Arginine was the signature residue of this site on the target, a Microcin J25-processing protein McjB C-terminal domain-containing protein from Sphingomonas: four of them clustered on one helical stretch facing an antibody Fv. All structures and outcomes described here were computed, and no affinity was measured.

Target sequence: MSPKTAPRLEDFALFAEACAALTLASLAVRFWPFRWIVASTRIGAGRQTALDPAPIALAVRRASRRLPWRIVCFQEGLATHWMLRGRGGAAQLHYGVRSDADRLSAHVWVSLWGQPVIGEEQADPHRCVATFPTPPLDA

Starting Fv: VH: QVQLVQSGAEVKKPGASVKVSCKASGYTFTSFLMHWVRQAPGQGLEWMGYIYPLLGYTKYNEKFKGKATMTSDTSASTAYMELSSLRSDDTAVYYCARTVTYRDALDYWGQGTTVTVSS VL: DIVMTQSPSTLSASVGDRVTITCKASQSVYNELAWYQQKPGKAPKLLISDATSLESGVPSRFSGSGSGTEFTLTISSLQPDDFATYFCQQGAQDPLTFGQGTKLEIK

The predicted pose of the binder on its target:
Amino acid sequence: MSPKTAPRLEDFALFAEACAALTLASLAVRFWPFRWIVASTRIGAGRQTALDPAPIALAVRRASRRLPWRIVCFQEGLATHWMLRGRGGAAQLHYGVRSDADRLSAHVWVSLWGQPVIGEEQADPHRCVATFPTPPLDA
Amino acid sequence: QVQLVQSGAEVKKPGASVKVSCKASGYTFTSFLMHWVRQAPGQGLEWMGYIYPLLGYTKYNEKFKGKATMTSDTSASTAYMELSSLRSDDTAVYYCARTVTYRDALDYWGQGTTVTVSS
Amino acid sequence: DIVMTQSPSTLSASVGDRVTITCKASQSVYNELAWYQQKPGKAPKLLISDATSLESGVPSRFSGSGSGTEFTLTISSLQPDDFATYFCQQGAQDPLTFGQGTKLEIK
């Protein structure tokens, strides 16, 4: 008799990887100088042209809700970015700010080849002030 | 076969508390999240939170913080939810339901426990 | 909180009909959408996970479609056992939220 819902091996593997990536991102945000975080956004050659980012983004969102410490958009973005870059995706991490009722708020989101991956629901009201890695000059 | 068997119906006065149990069988209790969902009479479903027995931590819907307390006894494969300071609008059927940690669909449900709060 | 809105609230149909129930999310829930069937006095039963994945033991006349903010549950040929209330549920963000339900009644 087949189980009613069998966990797919890919779903479990991506969840475990996302847990690890979020843990490392949380440590990086706490303990790394910013220049190391920026350097980490350049991992991988970025030469893959066929990569579906949706399962990776889903795994990060699921893991983020399961881990017992506070995870915000920066850790989610960084973890997603690393997982895409590790697969050869030329992902970009975007940092934006907005002024709202005399307050500044910040948000991080990730794109792959110009398409939104994670964090896109809050991206539009923010002015993008930095993108990592900086696009190559010969692009 | 997976089963979730809940404790029986309760009738309480306002201000009292109630503790509902959910005994799991047919799977490794500590490997799954146990959610609690309520359904007021004639109403839809409302997520209350979960407990993860392996790590012993909980997440609550903000609406139910201070009202609900979720615990588990891993040696008995049983999850518990206690409701405090009961009011008449806490009258509902309370379900336990499980999910695997890397998904968000509730694949097995208990039979429900009716809690009636009448003044 | 993500608001899940189902339409219609009540649907009258006959055995053999094709019926469609729609669920709209107030923001993208990606493919994190489940469908449940609930008969009176019973717990909900999971029919579909991840928007389109049919649960084991669920008849093939049930299907799900959609992504992002709009989702559809379809029953291709209604059977007597299918008269029940149907709920969608998003799993993309805590708190998990359900649609208000669609009651499917015999015409």

Binder residues are marked HC (heavy chain) or LC (light chain), and unmarked residues belong to the target. Numbering is sequential along each chain.

LC A92I lowered predicted affinity relative to the starting design. The CDR-L3 alanine had only grazed R65, and the mutant could not be placed reliably. A branched hydrophobic side chain may have been ill suited to this charged surface.

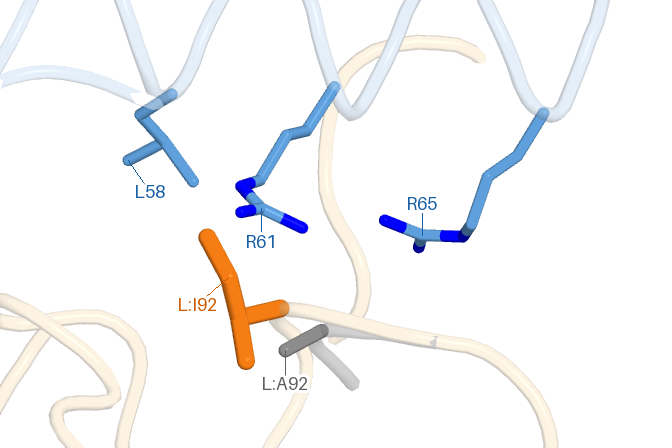
LC A92I beside L58, R61 and R65, with the old side chain gray, the new one orange and target residues blue. In every panel, a dashed line is a polar contact in that particular model; the text follows the consensus of the predictions, so the two can differ.

HC Y50N with LC E32K/L96V made predicted binding much weaker, leaving no dependable model. HC Y50 had hydrogen-bonded to the R65 backbone, LC E32 had lain against L58 and formed a salt bridge with R62, and LC L96 had made no lasting contact. A lysine facing R62 plausibly caused repulsion, although that mutation was not isolated.

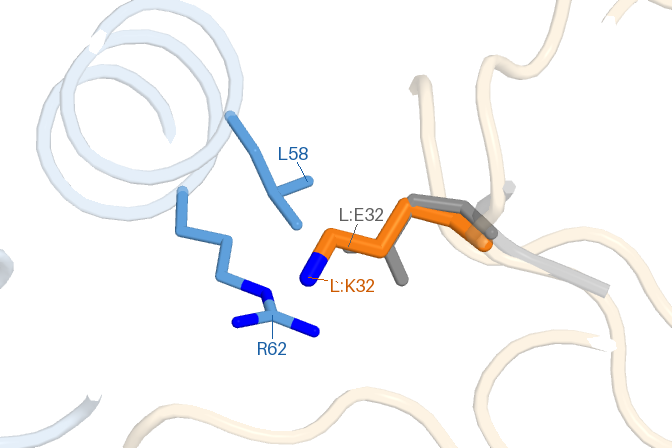
LC E32K laid onto the earlier design's pose, with L58 and R62.

The HC Y102A plus LC Q27K mutant was expected to be a much weaker binder, and its placement was uncertain. In CDR-H3, HC Y102 had nestled against P7, D11, F12 and F15 while its backbone bonded to R62; LC Q27 had merely brushed E121. Loss of the ring's packing seemed the likelier cause.

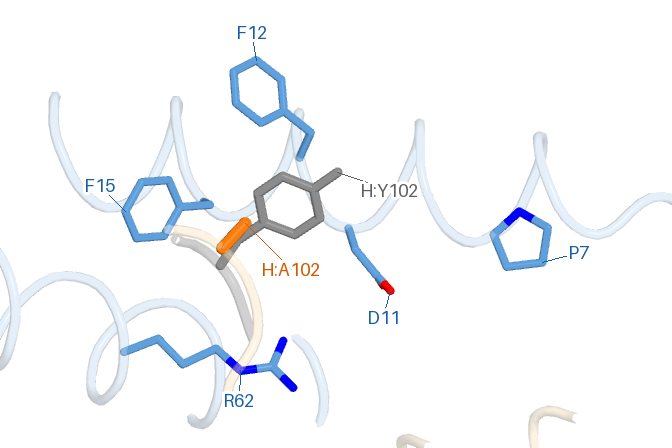
HC Y102A with P7, D11, F12, F15 and R62.

Predicted affinity was lower for HC Y57D with LC Q27N. The CDR-H2 tyrosine had rested on R66 and hydrogen-bonded to its backbone, whereas the glutamine was peripheral. Aspartate probably could not match the ring's reach, but no trustworthy pose emerged to show this.

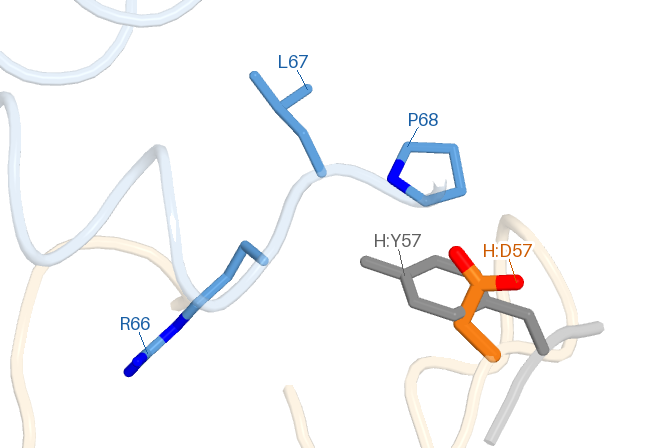
HC Y57D with R66, L67 and P68.

LC S28Y/Y30W/E55S was predicted to be harmful. LC Y30 had leaned on R61, LC E55 had skimmed K4, and LC S28 had lacked a regular partner. Two larger rings might have crowded CDR-L1, though the complex was too uncertain to tell.

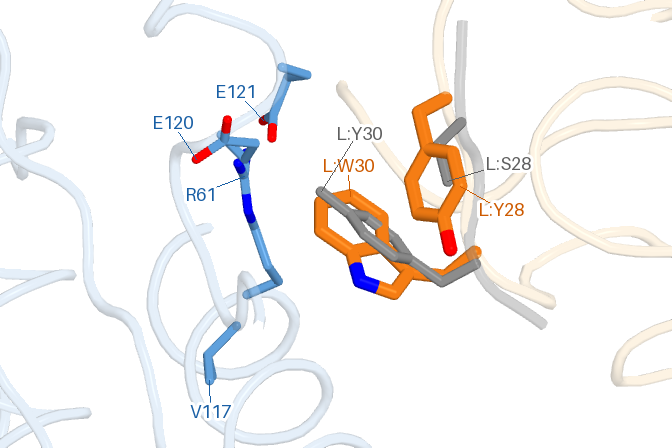
LC S28Y/Y30W with R61, V117, E120 and E121.

HC T101I gave stronger predicted binding and became the best design so far. Isoleucine kept the threonine's contact with F15 and its backbone hydrogen bond to R66, and added packing against R66. The extra nonpolar surface in CDR-H3 apparently outweighed the loss of HC Y57's contacts with that arginine.

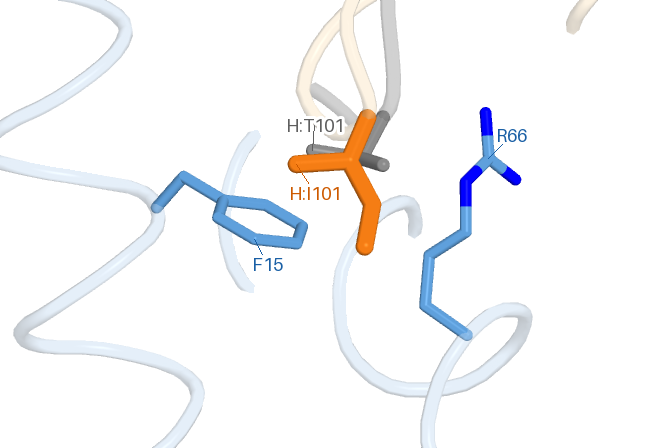
HC T101I with F15 and R66.

On this new background, HC I101V/Y102M with LC E32I had much lower predicted affinity and no reliable pose. The mutations shortened the side chain against F15 and R66, removed the ring against D11, F12 and F15, and eliminated the acid paired with R62. Any of these losses could have contributed.

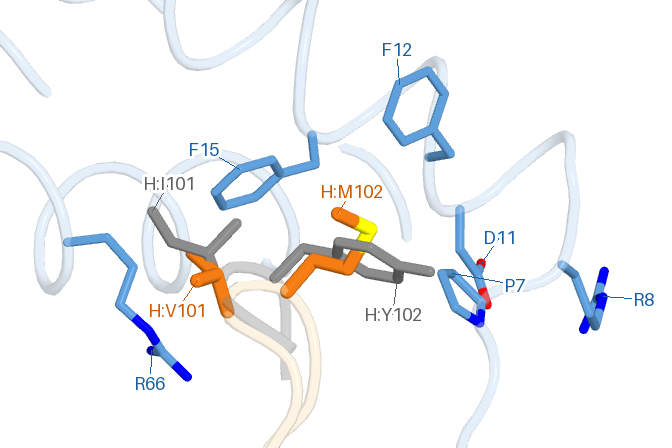
HC I101V/Y102M with P7, R8, D11, F12, F15 and R66.

For LC Q93G/D94N, predicted binding was far weaker. LC D94 had formed a salt bridge with R65, which LC Q93 scarcely reached. The mutant could not be positioned with confidence, and either the lost charge or a looser CDR-L3 might have been responsible.

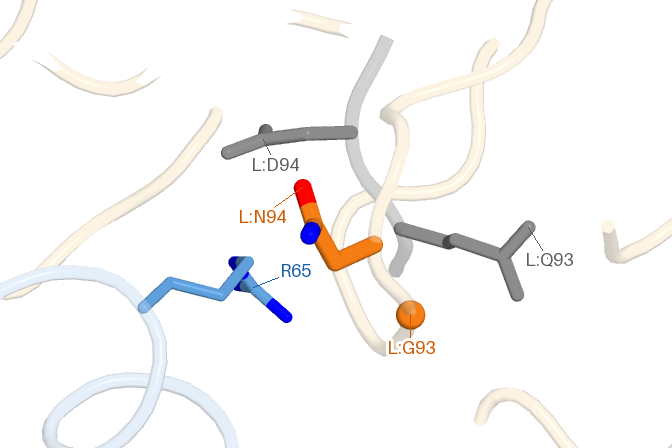
LC Q93G/D94N with R65.

HC I101F/Y102W with LC D50A was expected to be a weaker binder. Tryptophan preserved the tyrosine's contacts, while phenylalanine retained F15 and the backbone bond to R66 but no longer packed against that arginine. In CDR-L2, alanine removed both a salt bridge to R62 and an unfavorable approach to D11. The losses seemingly outweighed that relief and a new bond from the LC A92 backbone to R65.

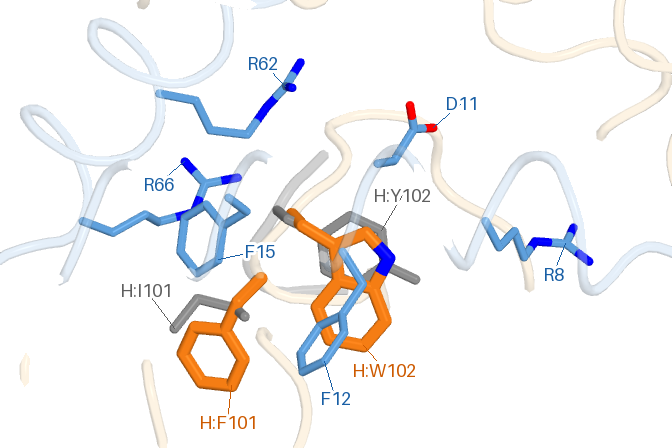
HC I101F/Y102W with R8, D11, F12, F15, R62 and R66.

LC Q93G alone was predicted to be very harmful, with no dependable pose. The glutamine's marginal contact with R65 did not explain this; glycine may have made the loop too flexible. The earlier double mutant therefore could not establish the importance of LC D94.

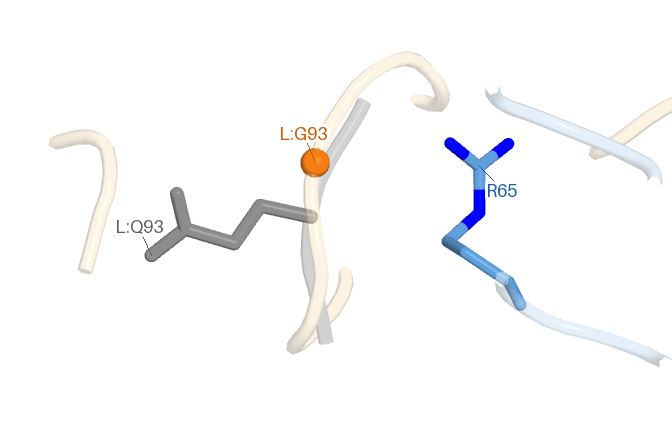
LC Q93G with R65.

Predicted affinity was much higher for HC R103E with LC V29I/G91E, which became the best design so far. HC R103 had sat near the like-charged R8, whereas glutamate hydrogen-bonded to S2 and kept the backbone bond to R66. LC E91 retained the glycine's backbone bond to R65 and added a salt bridge with R62. Neither residue at LC 29 made steady contact.

The Fv also shifted, bringing HC Y27 against T5 and HC T28 into hydrogen bonds with the T5 backbone, while LC S56 left K4. Better charge matching and the new CDR-H1 contacts probably both helped, but no single mutation could be credited.

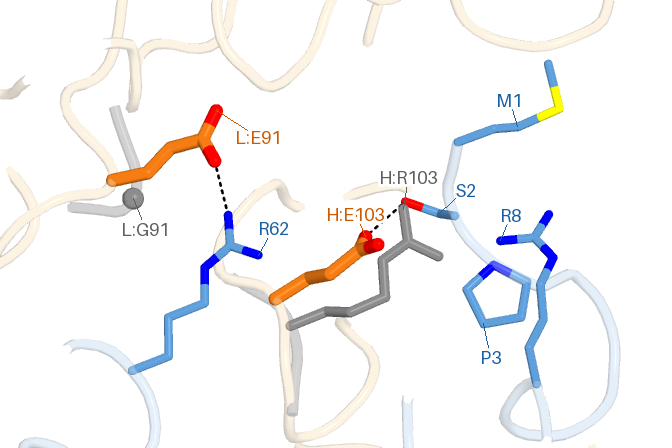
HC R103E and LC G91E with M1, S2, P3, R8 and R62.

Added to that design, HC F32Y made predicted binding much weaker. Phenylalanine had packed against P3, T5 and A6, but tyrosine held no stable contact. The pose moved, HC Y27 and HC T28 lost T5, and HC E103 paired with R8 while approaching the like-charged D11. The added hydroxyl apparently did not fit against the target's N-terminal loop.

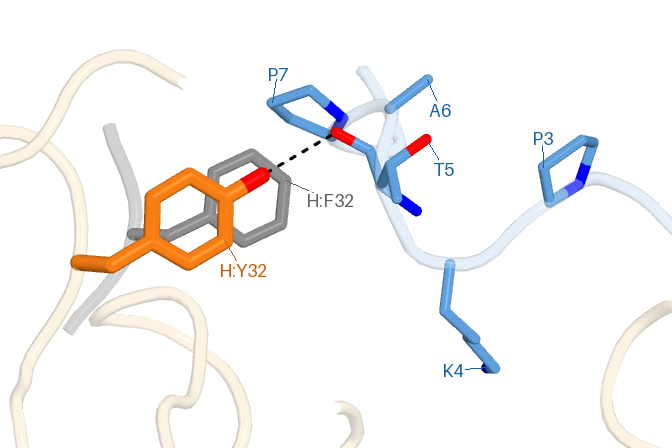
HC F32Y with P3, K4, T5, A6 and P7.

HC T28S/S31I with LC L96F was expected to be a far weaker binder. HC 28 lost its bonds to T5 and HC 31 its packing on P7, and in the shifted pose HC Y27 and HC F32 also gave up N-terminal contacts, while HC E103 neared D11. R65 gained packing from LC F96, where leucine had hardly reached, and bonds from HC Y50 and LC E32. These gains seemed unable to offset the release of CDR-H1.

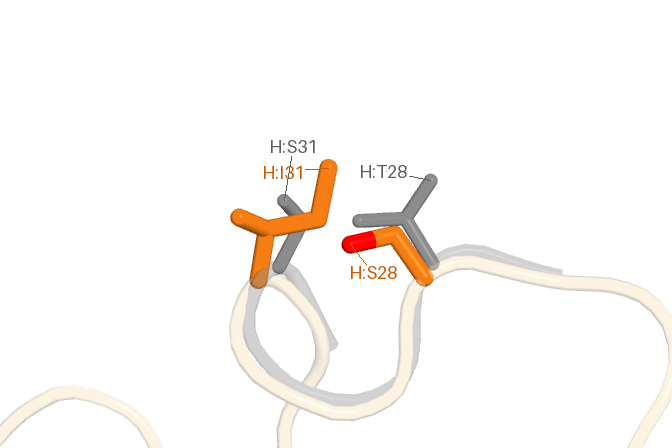
HC T28S/S31I, with the old binder laid onto the new pose and no target residue near enough to draw.

LC S28H/A92E raised predicted affinity and was carried forward as the best design so far. Where serine had only brushed E121, histidine packed against it and bonded to Q122 through its backbone. Glutamate replaced the alanine's glancing contact with packing and a salt bridge at R61, a hydrogen bond to Q122 and a backbone bond to R65. LC Y30 gained contact with Q122 but lost a hydrogen bond to E121, and LC E32 gave up a bridge to R61. An acid plausibly suited LC 92 better than isoleucine had, although the histidine may have shared the credit.

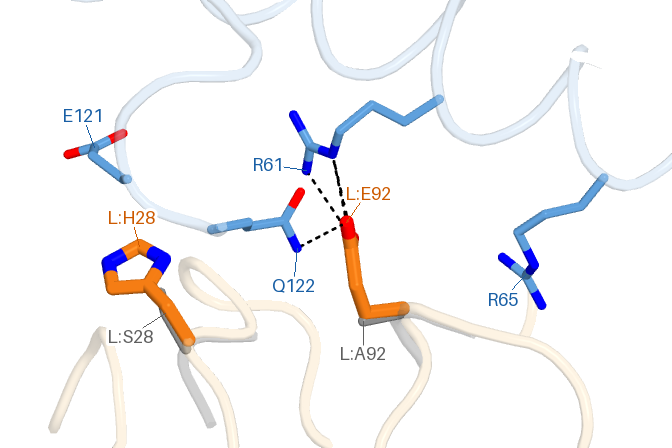
LC S28H/A92E with R61, R65, E121 and Q122.

HC L33S with LC E91D was predicted to be harmful. Serine lost the leucine's packing against R66, and HC I101 lost contact with F12, although HC Y57 gained a bond to the R66 backbone. Aspartate kept the backbone bond to R65, so reduced packing was the more visible explanation, without excluding an effect of the shorter acid.

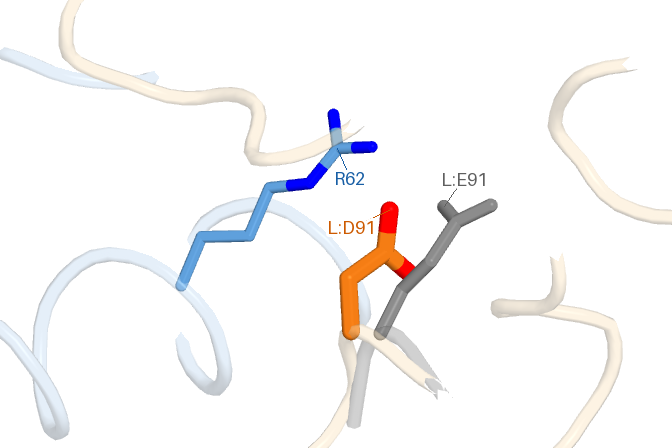
LC E91D with R62.

Predicted binding was much weaker for HC Y102K with LC Y30D/Q93Y, and no credible pose resulted. HC Y102 had covered P7, D11, F12 and F15 and hydrogen-bonded to the R8 backbone. LC Y30 had lain against R61, E121 and Q122, while LC Q93 had just grazed R65. Exchanging two packed rings for charged side chains probably disrupted both patches.

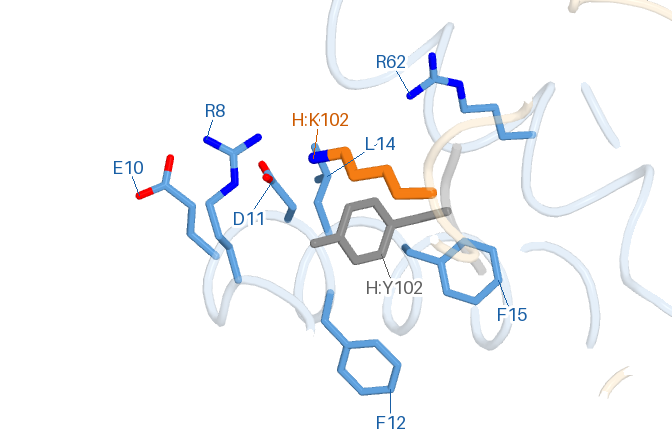
HC Y102K laid onto the earlier design's pose, with R8, E10, D11, F12, L14, F15 and R62.

The best design overall carried HC T101I/R103E and LC S28H/V29I/G91E/A92E. Its interface was modelled with confidence, and its predicted affinity was much higher than that of the start.

Final Fv: VH: QVQLVQSGAEVKKPGASVKVSCKASGYTFTSFLMHWVRQAPGQGLEWMGYIYPLLGYTKYNEKFKGKATMTSDTSASTAYMELSSLRSDDTAVYYCARTVIYEDALDYWGQGTTVTVSS VL: DIVMTQSPSTLSASVGDRVTITCKASQHIYNELAWYQQKPGKAPKLLISDATSLESGVPSRFSGSGSGTEFTLTISSLQPDDFATYFCQQEEQDPLTFGQGTKLEIK

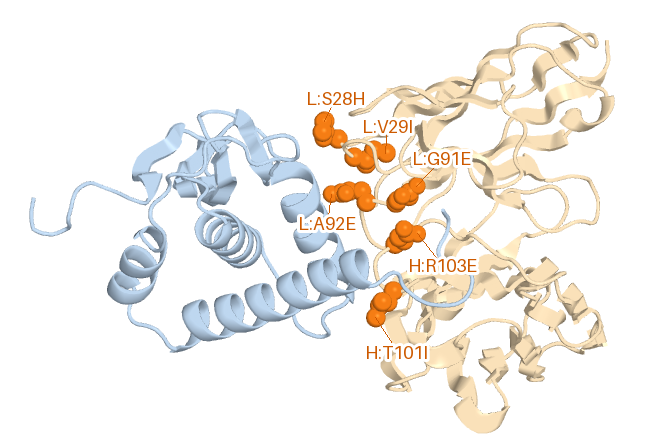
The whole final complex, with the target pale blue, the binder pale orange and side chains that differ from the start as orange spheres.

Taken together, the predictions favored acidic side chains around the target's arginines: LC E92 at R61, LC E32 and LC D50 at R62, LC D94 at R65, and HC D104 at R65 and R66. Glutamates at HC 103 and LC 91 were favored as part of a combined change. Beside this charged cluster, the F12 and F15 patch was best served by isoleucine at HC 101 and tyrosine at HC 102, with HC L33 against R66. At the edges, the favored designs held the N-terminal loop with HC Y27, HC T28, HC S31 and HC F32, and the best met E121 and Q122 with LC H28 and LC Y30.

Single mutations argued against tyrosine at HC 32, glycine at LC 93 and isoleucine at LC 92. Less directly, the combined mutants argued against placing positive charge opposite the arginines, stripping rings from the interface, or disturbing the fit of CDR-H1.